A helical minibinder against a periplasmic heavy metal sensor

The binder covers a mostly helical surface of a periplasmic heavy metal sensor from a Betaproteobacteria bacterium, where aromatic and aliphatic side chains lie between charged ones.

Target sequence: MQVHQMRGGGMERGGMRMLRGLDLSEAQRDQIFKTFHDQAPAMRERMKAARAAHEELRKATTAPSFDGARVRQAADAVGKAQADAAYARAETMSRVLAVLTPEQRAKLEQRRAQGPRRGPRS

Starting binder, 83 residues: MDEDIKEMHILFLILIRIFKENKSRFPKEMIRSVLSLRRRFLELIKSGEPTSEELDEIFEEIDDEAFVIRQMIALIEDDDDDD

Backbone model:
Amino acid sequence: MQVHQMRGGGMERGGMRMLRGLDLSEAQRDQIFKTFHDQAPAMRERMKAARAAHEELRKATTAPSFDGARVRQAADAVGKAQADAAYARAETMSRVLAVLTPEQRAKLEQRRAQGPRRGPRS
Amino acid sequence: MDEDIKEMHILFLILIRIFKENKSRFPKEMIRSVLSLRRRFLELIKSGEPTSEELDEIFEEIDDEAFVIRQMIALIEDDDDDD
């Protein structure tokens, strides 16, 4: 195990990176920390379920004979894990955004307008 | 058992190094939480023969702290000042 690779390569970098450069206060960072800390146990359980679902799908896929019910159940569990993760990310982001000032939200909105493709009319 | 304990020691050292490298940009409560967890871990292994359940509880908590640290690093890395 290489120690320097333990810094993390989390899949969440893209979501929180939009908050960079907003000059978050110490109090805001404390509130964001509490938001993540409150979510961590649920995130851990979702990650365990996701790993188990992917492992079962791998086993079912490489089994000597095809068991359609087994594969279906494993595939559905993978899909559920992805949906649960997406929902959790959205909920967490909503709480983080609530910590921001109107000025910080405006700056964030400006970044979204400059960065993404054309969004649908809303 | 002993391999799990070694991995936990290494993980705590990595987390503490991350805190030192970022010059207190992490919330103080976050740092205290990790240090408190490390103290509990050290007390547990000093008491002799921790059960698998006791070690698993500590591992789950350190895994939670690592998740939080990874999220917070994303907020900090753009503020990284080159020397």

All structures and binding changes described here are computational predictions, unconfirmed by measurement.

The binder's third helix lays Phe67, Val68, Gln71 and Met72 along the target from Phe33 to Met43, while a loop and the start of its second helix approach target Arg29, Asp30 and Phe33. Each step mutates the parent, meaning the best design so far.

The first step changes binder phenylalanine 67 to tyrosine, in the third helix, where the ring rests on target Ala40 and Met43. The variant's predicted affinity rises above the parent's, and the mutation is kept. Tyr67 holds both contacts and adds target Phe36, which binder Met72 gives up. The slightly longer aromatic side chain may fill this patch better.

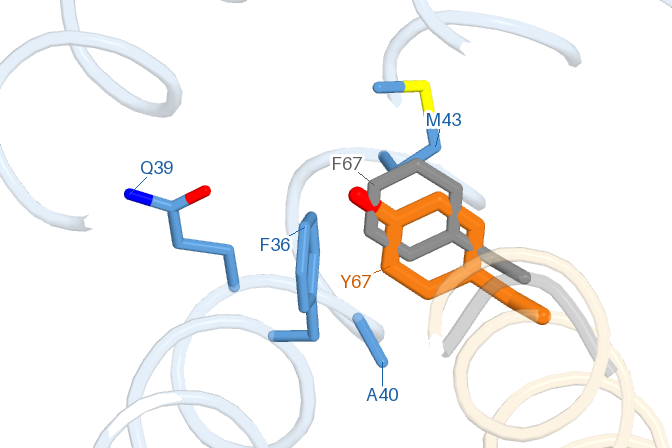
Phenylalanine 67 to tyrosine, with the old side chain gray, the new one orange, and target Phe36, Ala40 and Met43 blue. Each close-up shows one of several predicted models, with close polar atoms joined by dashes; some don't hold up in repeat predictions, and the text doesn't count them.

Farther along that helix, leucine 75 to arginine replaces a side chain nestled among target Met16, Leu19, Leu24 and Ile32. Next to the parent, this variant is predicted to bind far worse, and it is dropped. No reliable bound arrangement emerges, probably because so nonpolar a pocket cannot repay the cost of stripping water from a charge.

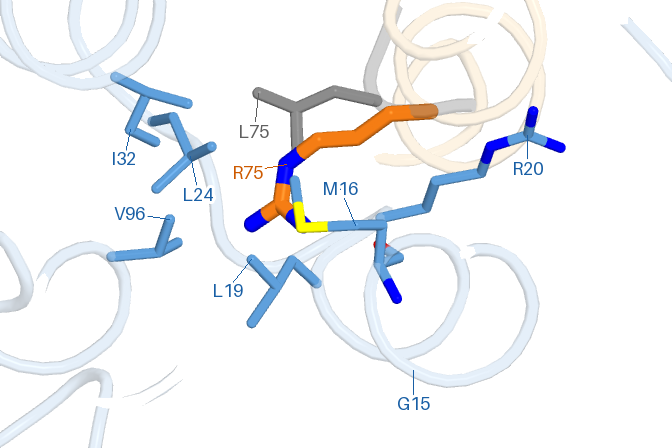
Leucine 75 to arginine, overlaid on the parent's pose among target Met16, Leu19, Leu24 and Ile32.

The next step combines isoleucine 18 to threonine, tyrosine 67 to proline, alanine 74 to leucine and aspartate 79 to glycine. Binder Ile18, in the first helix, touches target Met6; Tyr67 covers target Phe36, Ala40 and Met43; Ala74 meets target Met16 and Arg20; and Asp79, in the tail, has no lasting partner. With these mutations, modelled binding is greatly weakened, and the parent stands. The binder cannot be placed with confidence. Proline is a natural suspect, since it removes an aromatic ring and interrupts helical hydrogen bonding, but its effect is not isolated.

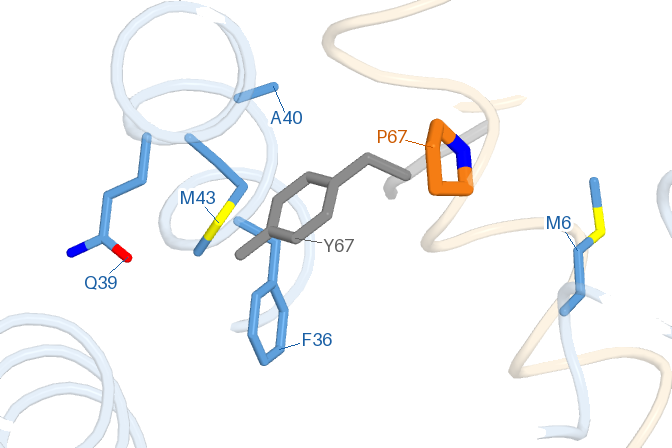
Tyrosine 67 to proline, overlaid on the parent's pose beside target Phe36, Ala40 and Met43.

Aspartate 63 to isoleucine alters a third-helix residue that only grazes target Arg44. Computed affinity rises, and this variant becomes the parent. Ile63 lies against Arg44, suggesting that the hydrocarbon stem of an arginine is a useful packing surface despite its charged tip.

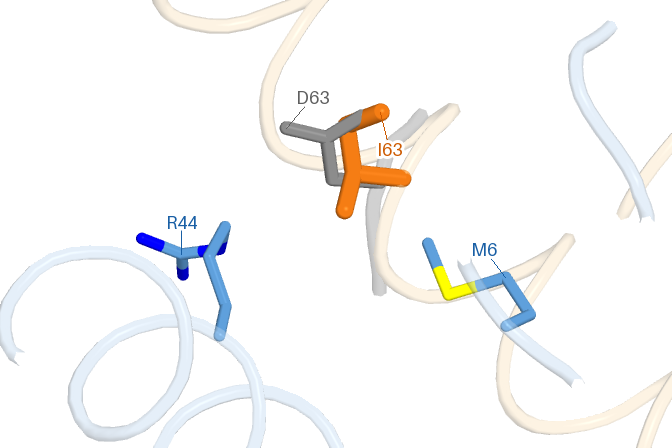
Aspartate 63 to isoleucine, with target Met6 and Arg44.

Glutamate 29 to leucine comes together with aspartate 56 to glutamate, glutamate 60 to asparagine and glutamate 77 to lysine. Binder Glu29, in the second helix, touches target Phe33. In the third helix, Asp56 has no steady partner and Glu60 forms salt bridges with target Arg44 and Lys48, while the tail's Glu77 contacts target Arg20 and the backbone of Gly21. The variant is predicted to bind better than the parent, and all four mutations carry forward. The binder shifts, and Leu29 spreads over target Asp30, Phe33 and Lys34. Asn60 still touches Arg44 without the salt bridges, Lys77 brushes Arg20, and Glu56 remains free. Better nonpolar cover around Phe33 is a plausible cause, though the credit belongs to the set.

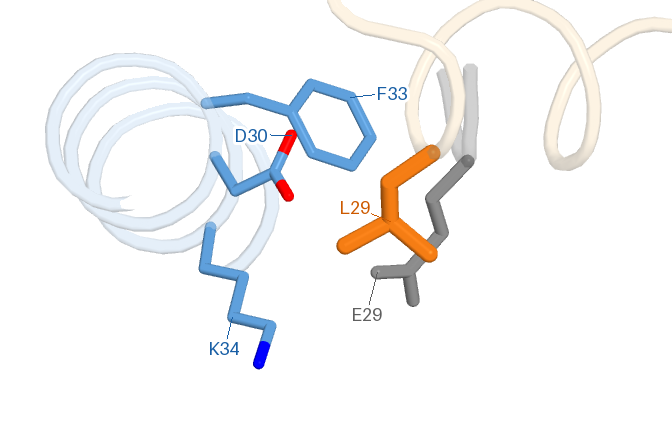
Glutamate 29 to leucine, with target Asp30, Phe33 and Lys34.

Another combination joins proline 27 to aspartate, asparagine 60 to lysine, glutamate 65 to tyrosine and methionine 72 to glycine. Binder Pro27, in the loop before the second helix, rests on target Arg29. In the third helix, Asn60 touches target Arg44, Glu65 hydrogen-bonds to target His37, and Met72 covers target Ile32 and Phe33. When these mutations enter the parent, predicted binding is sharply weakened, and they are discarded. No dependable complex appears. Glycine may leave a cavity and loosen the helix, and lysine may repel Arg44, but the causes cannot be separated.

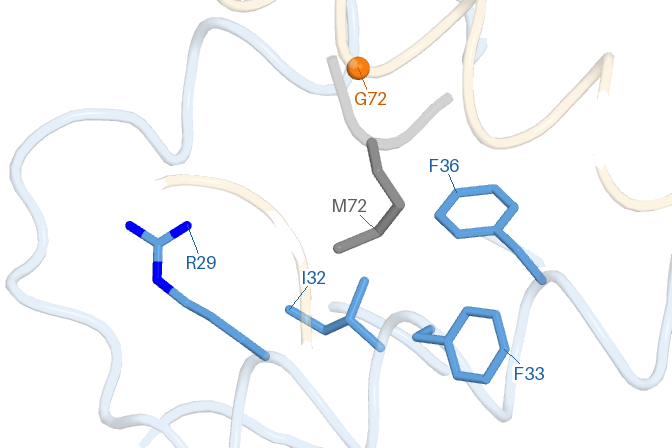
Methionine 72 to glycine, overlaid on the parent's pose near target Ile32, Phe33 and Phe36.

In the binder's tail, aspartate 78 to glutamine changes a residue with no persistent contact. Expected affinity stays level, so the parent is retained. Gln78 gains a backbone hydrogen bond with target Arg20, which perhaps counts for little in a mobile segment where water competes.

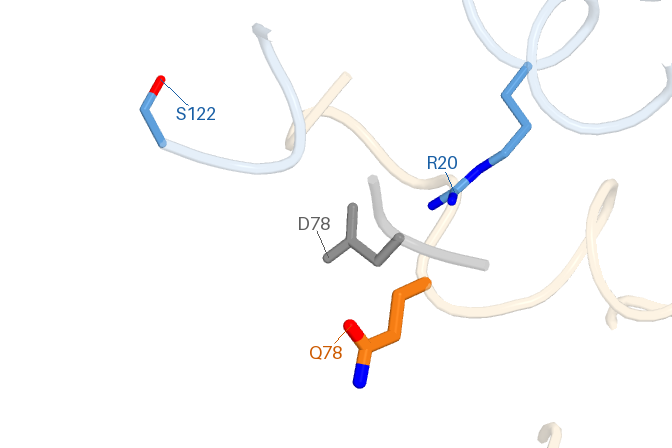
Aspartate 78 to glutamine, with target Arg20 and Ser122.

Proline 27 to asparagine, made alone, replaces the binder loop residue that leans on target Arg29. Next to the parent, the variant binds far worse in the prediction and is set aside. With no trustworthy pose, contacts offer no explanation. Asparagine allows unusually varied backbone shapes and may let the loop stray from a useful one.

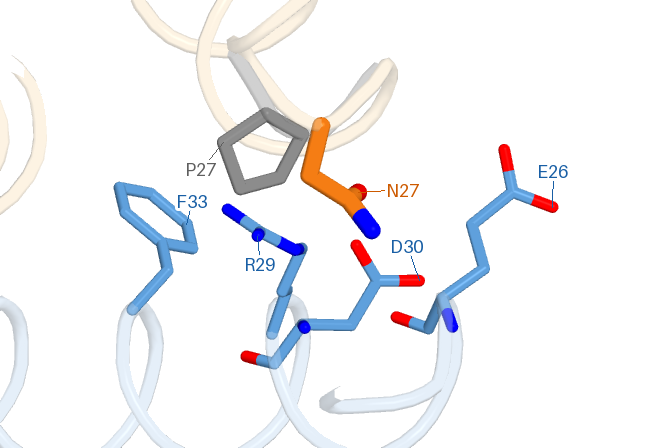
Proline 27 to asparagine, overlaid on the parent's pose near target Glu26, Arg29 and Asp30.

Glutamate 65 to leucine puts a nonpolar group where the binder hydrogen-bonds to target His37. Modelled binding is left essentially unchanged, and the mutation is not adopted. In a shifted pose, Leu65 lies against target Phe33 and His37, and binder Lys28 pairs with target Glu26. Meanwhile binder Ser33 loses its hydrogen bond to His37, and Leu29 leaves target Lys34. Gains and losses appear to cancel.

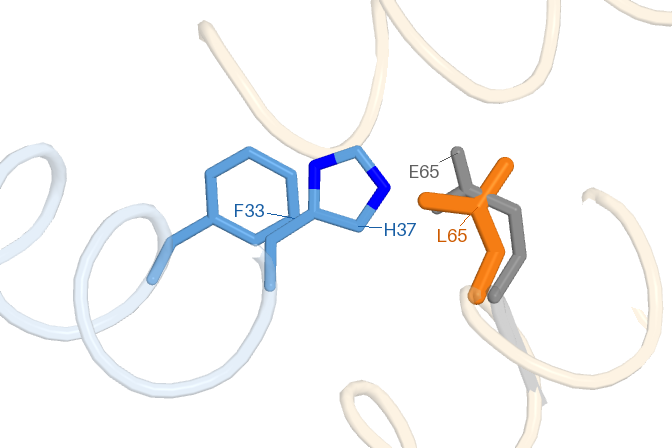
Glutamate 65 to leucine, with target Phe33 and His37.

Leucine 29 to alanine is paired with aspartate 64 to glutamate. Binder Leu29 covers target Asp30, Phe33 and Lys34, while Asp64, in the third helix, touches target Ala40 and Pro41 and forms a salt bridge with Arg44. Predicted affinity sinks far below the parent's, and neither is kept. Glu64 preserves the aspartate's contacts, but Ala29 scarcely reaches Phe33, and binder Ile63 parts from Arg44. The missing leucine bulk is the likelier cause, although the longer acid may also disturb its neighbours.

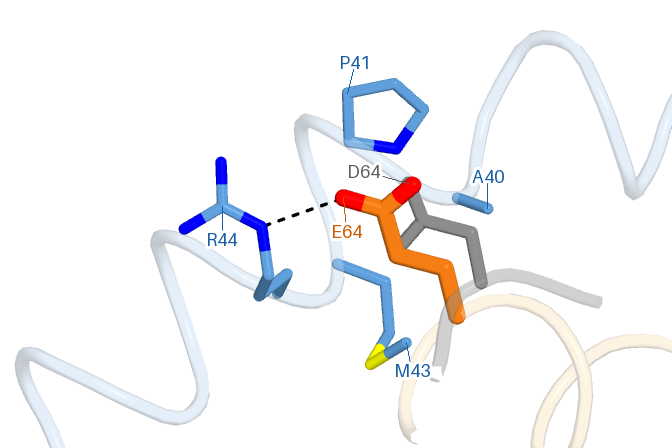
Aspartate 64 to glutamate, with target Ala40, Pro41 and Arg44.

Alanine 74 to leucine now comes alone, late in the third helix, where the alanine touches target Met16 and makes a backbone hydrogen bond with Arg20. The variant is predicted to bind about as well as the parent, which stays. Leu74 keeps both contacts and adds target Arg13, so there seems to be room for bulk but little reward.

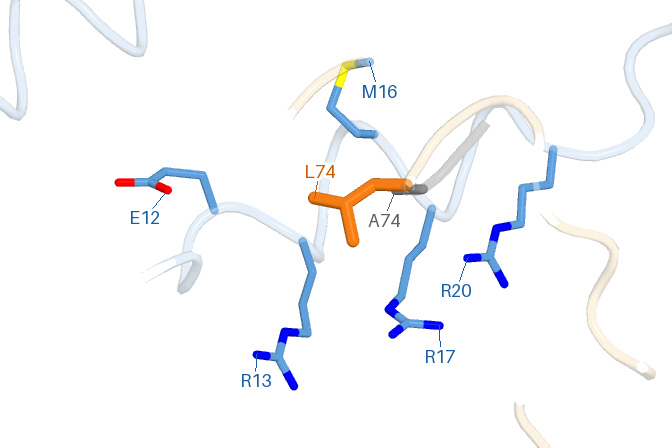
Alanine 74 to leucine, with target Arg13, Met16 and Arg20.

Glutamate 65 to glutamine neutralizes the binder's hydrogen-bond partner for target His37. Computed binding is essentially unchanged, and glutamate remains. Gln65 only skims His37, and binder Ser33 loses its bond to that ring, suggesting that neither hydrogen bond contributes much.

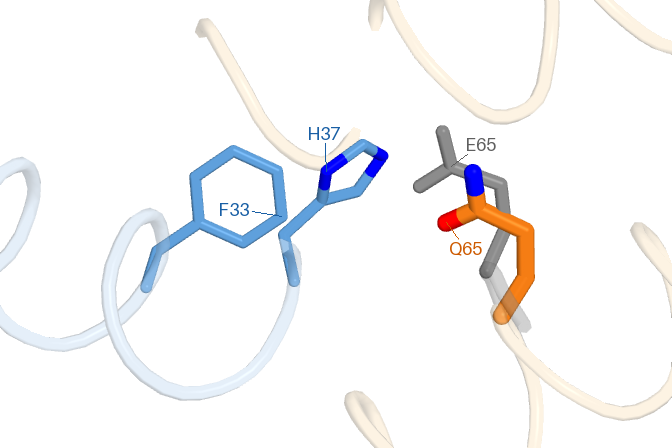
Glutamate 65 to glutamine, with target Phe33 and His37.

Glutamate 65 to aspartate instead keeps the charge facing target His37 and shortens the side chain. Predicted affinity falls below the parent's, and the mutation is dropped. Asp65 hardly reaches His37, and the binder loses the contacts of Ser33 with His37 and of Leu29 with target Lys34. Leucine at 65 tolerates those same losses, so the cost may come from a charge held close to the backbone, or from aspartate's poor fit in helices.

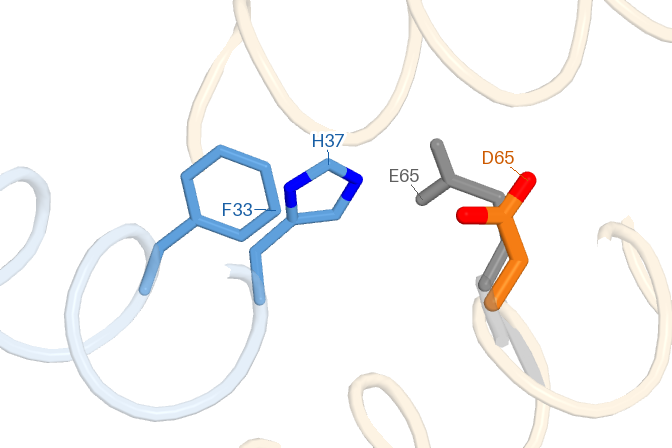
Glutamate 65 to aspartate, with target Phe33 and His37.

Proline 27 to tyrosine accompanies aspartate 82 to serine. The binder's proline rests on target Arg29, and its tail aspartate just brushes target Arg20. The variant is expected to bind far worse than the parent and is discarded. Neither new residue holds a contact, and the binder shifts, with Leu75 losing target Leu24. A large ring may fit the loop poorly, though the tail mutation could share the blame.

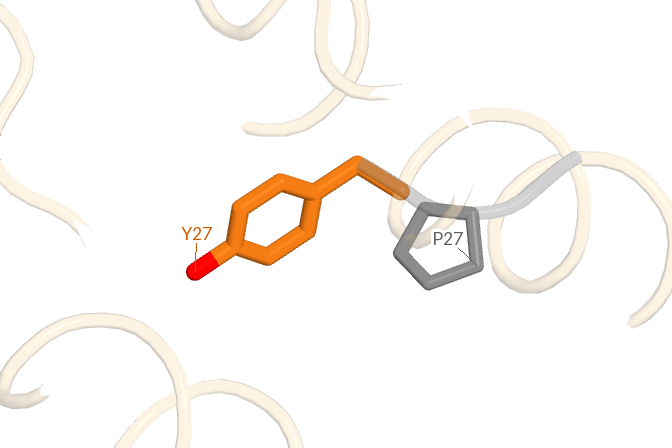
Proline 27 to tyrosine, with the parent binder overlaid on the variant's pose.

The following step makes tyrosine 67 to methionine, valine 68 to isoleucine, isoleucine 76 to glutamate and lysine 77 to glutamine. Binder Tyr67 lies on target Phe36, Ala40 and Met43, and Val68 on target Phe33, Phe36 and His37; Ile76 has no stable partner, and Lys77 grazes target Arg20. Together the mutations greatly weaken predicted binding, and the parent stands. The pose shifts, Met67 retains only Met43, Ile68 keeps the valine's partners, Glu76 forms a salt bridge with target Arg29, and Gln77 is free. Lost aromatic packing and crowding at 68 may each outweigh the new charge pair.

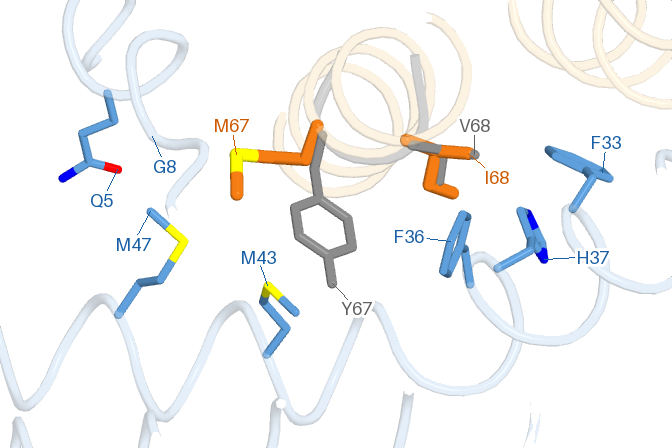
Valine 68 to isoleucine and tyrosine 67 to methionine, with target Phe33, Phe36, His37 and Met43.

Proline 27 to threonine arrives with asparagine 60 to aspartate, glutamate 65 to methionine and aspartate 79 to glycine. In the parent, these binder residues engage target Arg29, Arg44, His37 and Arg20, respectively. Computed affinity stays level, and the set is not adopted. In a shifted pose, Thr27 touches target Glu26 and Arg29 and hydrogen-bonds to Asp30, Asp60 pairs with Arg44, and Met65 meets target Phe33. These gains may be offset by the loss of the salt bridge from position 79 and of some packing by binder Ile63 and Tyr67.

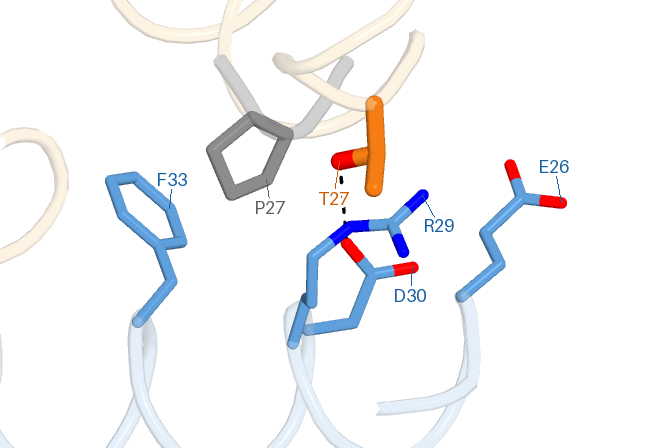
Proline 27 to threonine, with target Glu26, Arg29 and Asp30.

Glutamate 65 to aspartate returns alongside methionine 72 to glutamine, changing the binder's partner for target His37 and its cover over target Ile32 and Phe33. Next to the parent, the variant is predicted to bind far worse, and it is dropped. No credible pose is found. Since Asp65 alone costs less, a polar amide on this nonpolar patch probably adds to the damage.

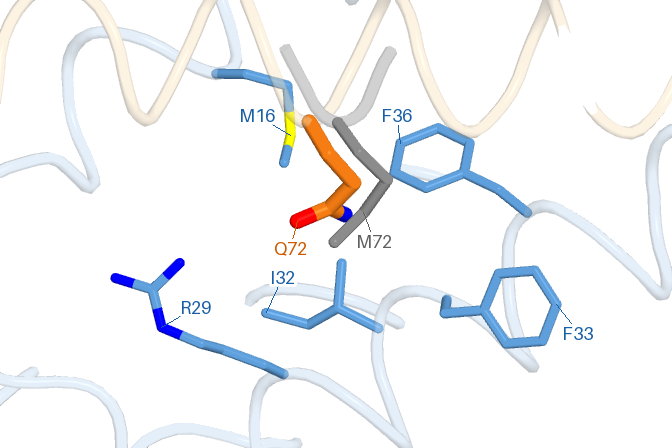
Methionine 72 to glutamine, overlaid on the parent's pose near target Ile32, Phe33 and Phe36.

Isoleucine 14 to arginine is combined with proline 27 to threonine. Binder Ile14, in the first helix, has no steady contact in this parent, and Pro27 leans on target Arg29. With the pair introduced, modelled binding improves, and both carry forward. Thr27 again touches target Glu26, Arg29 and Asp30, hydrogen-bonding to the last, while binder Arg25 and Met72 also engage Arg29. Compact and branched, threonine may restrain the loop while supplying a hydroxyl. Arg14 finds no lasting partner, though an indirect contribution remains possible.

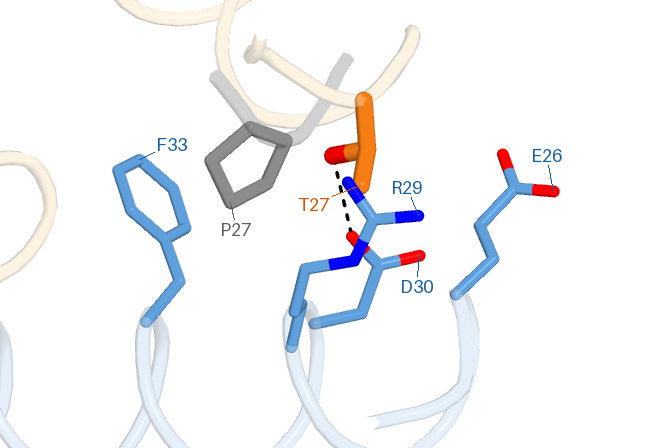
Proline 27 to threonine, with target Glu26, Arg29, Asp30 and Phe33.

Glutamine 71 to proline changes a third-helix residue lying against target Phe36. Predicted affinity sinks far below the parent's, and glutamine stays. Pro71 touches target Met16 and Phe36, but the binder sits in a different pose, probably because proline distorts the helix that bears most of the interface.

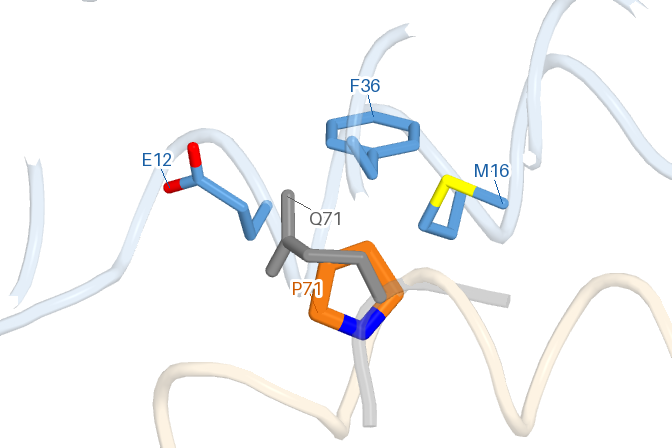
Glutamine 71 to proline, with target Glu12, Met16 and Phe36.

The best design overall differs from the start by Arg14, Thr27, Leu29, Glu56, Asn60, Ile63, Tyr67 and Lys77. It is predicted to bind far better than the starting binder, and its interface is modelled with confidence.

Final sequence: MDEDIKEMHILFLRLIRIFKENKSRFTKLMIRSVLSLRRRFLELIKSGEPTSEELEEIFNEIIDEAYVIRQMIALIKDDDDDD

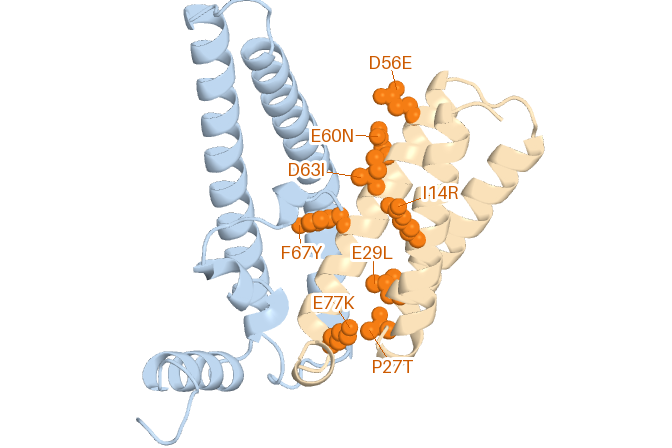
The whole final complex, with the target pale blue, the binder pale orange, and side chains that differ from the start as orange spheres.

For this target, the predictions favor an unbroken third helix with a largely nonpolar face. Binder Leu75 fills the pocket of target Leu19, Leu24 and Ile32; Val68, Gln71 and Met72 cover the patch around target Phe33 and Phe36; and tyrosine at 67 spans target Phe36, Ala40 and Met43. Target Arg44 takes both packing from binder Ile63 and a salt bridge from Asp64. Beside that helix, the favored designs carry a leucine-sized nonpolar group at 29 and a compact threonine at 27, although both arrive with other mutations.

Binder positions 74 and 78 tolerate the single changes tried, and 65 accepts leucine or glutamine, all without predicted gain. The predictions argue against charge at 75, proline within the third helix, aspartate at 65 and asparagine at 27. Less directly, through combined mutations, they also disfavor a bulky ring at 27, a small side chain at 29, loss of the ring at 67, and glycine or a polar side chain at 72.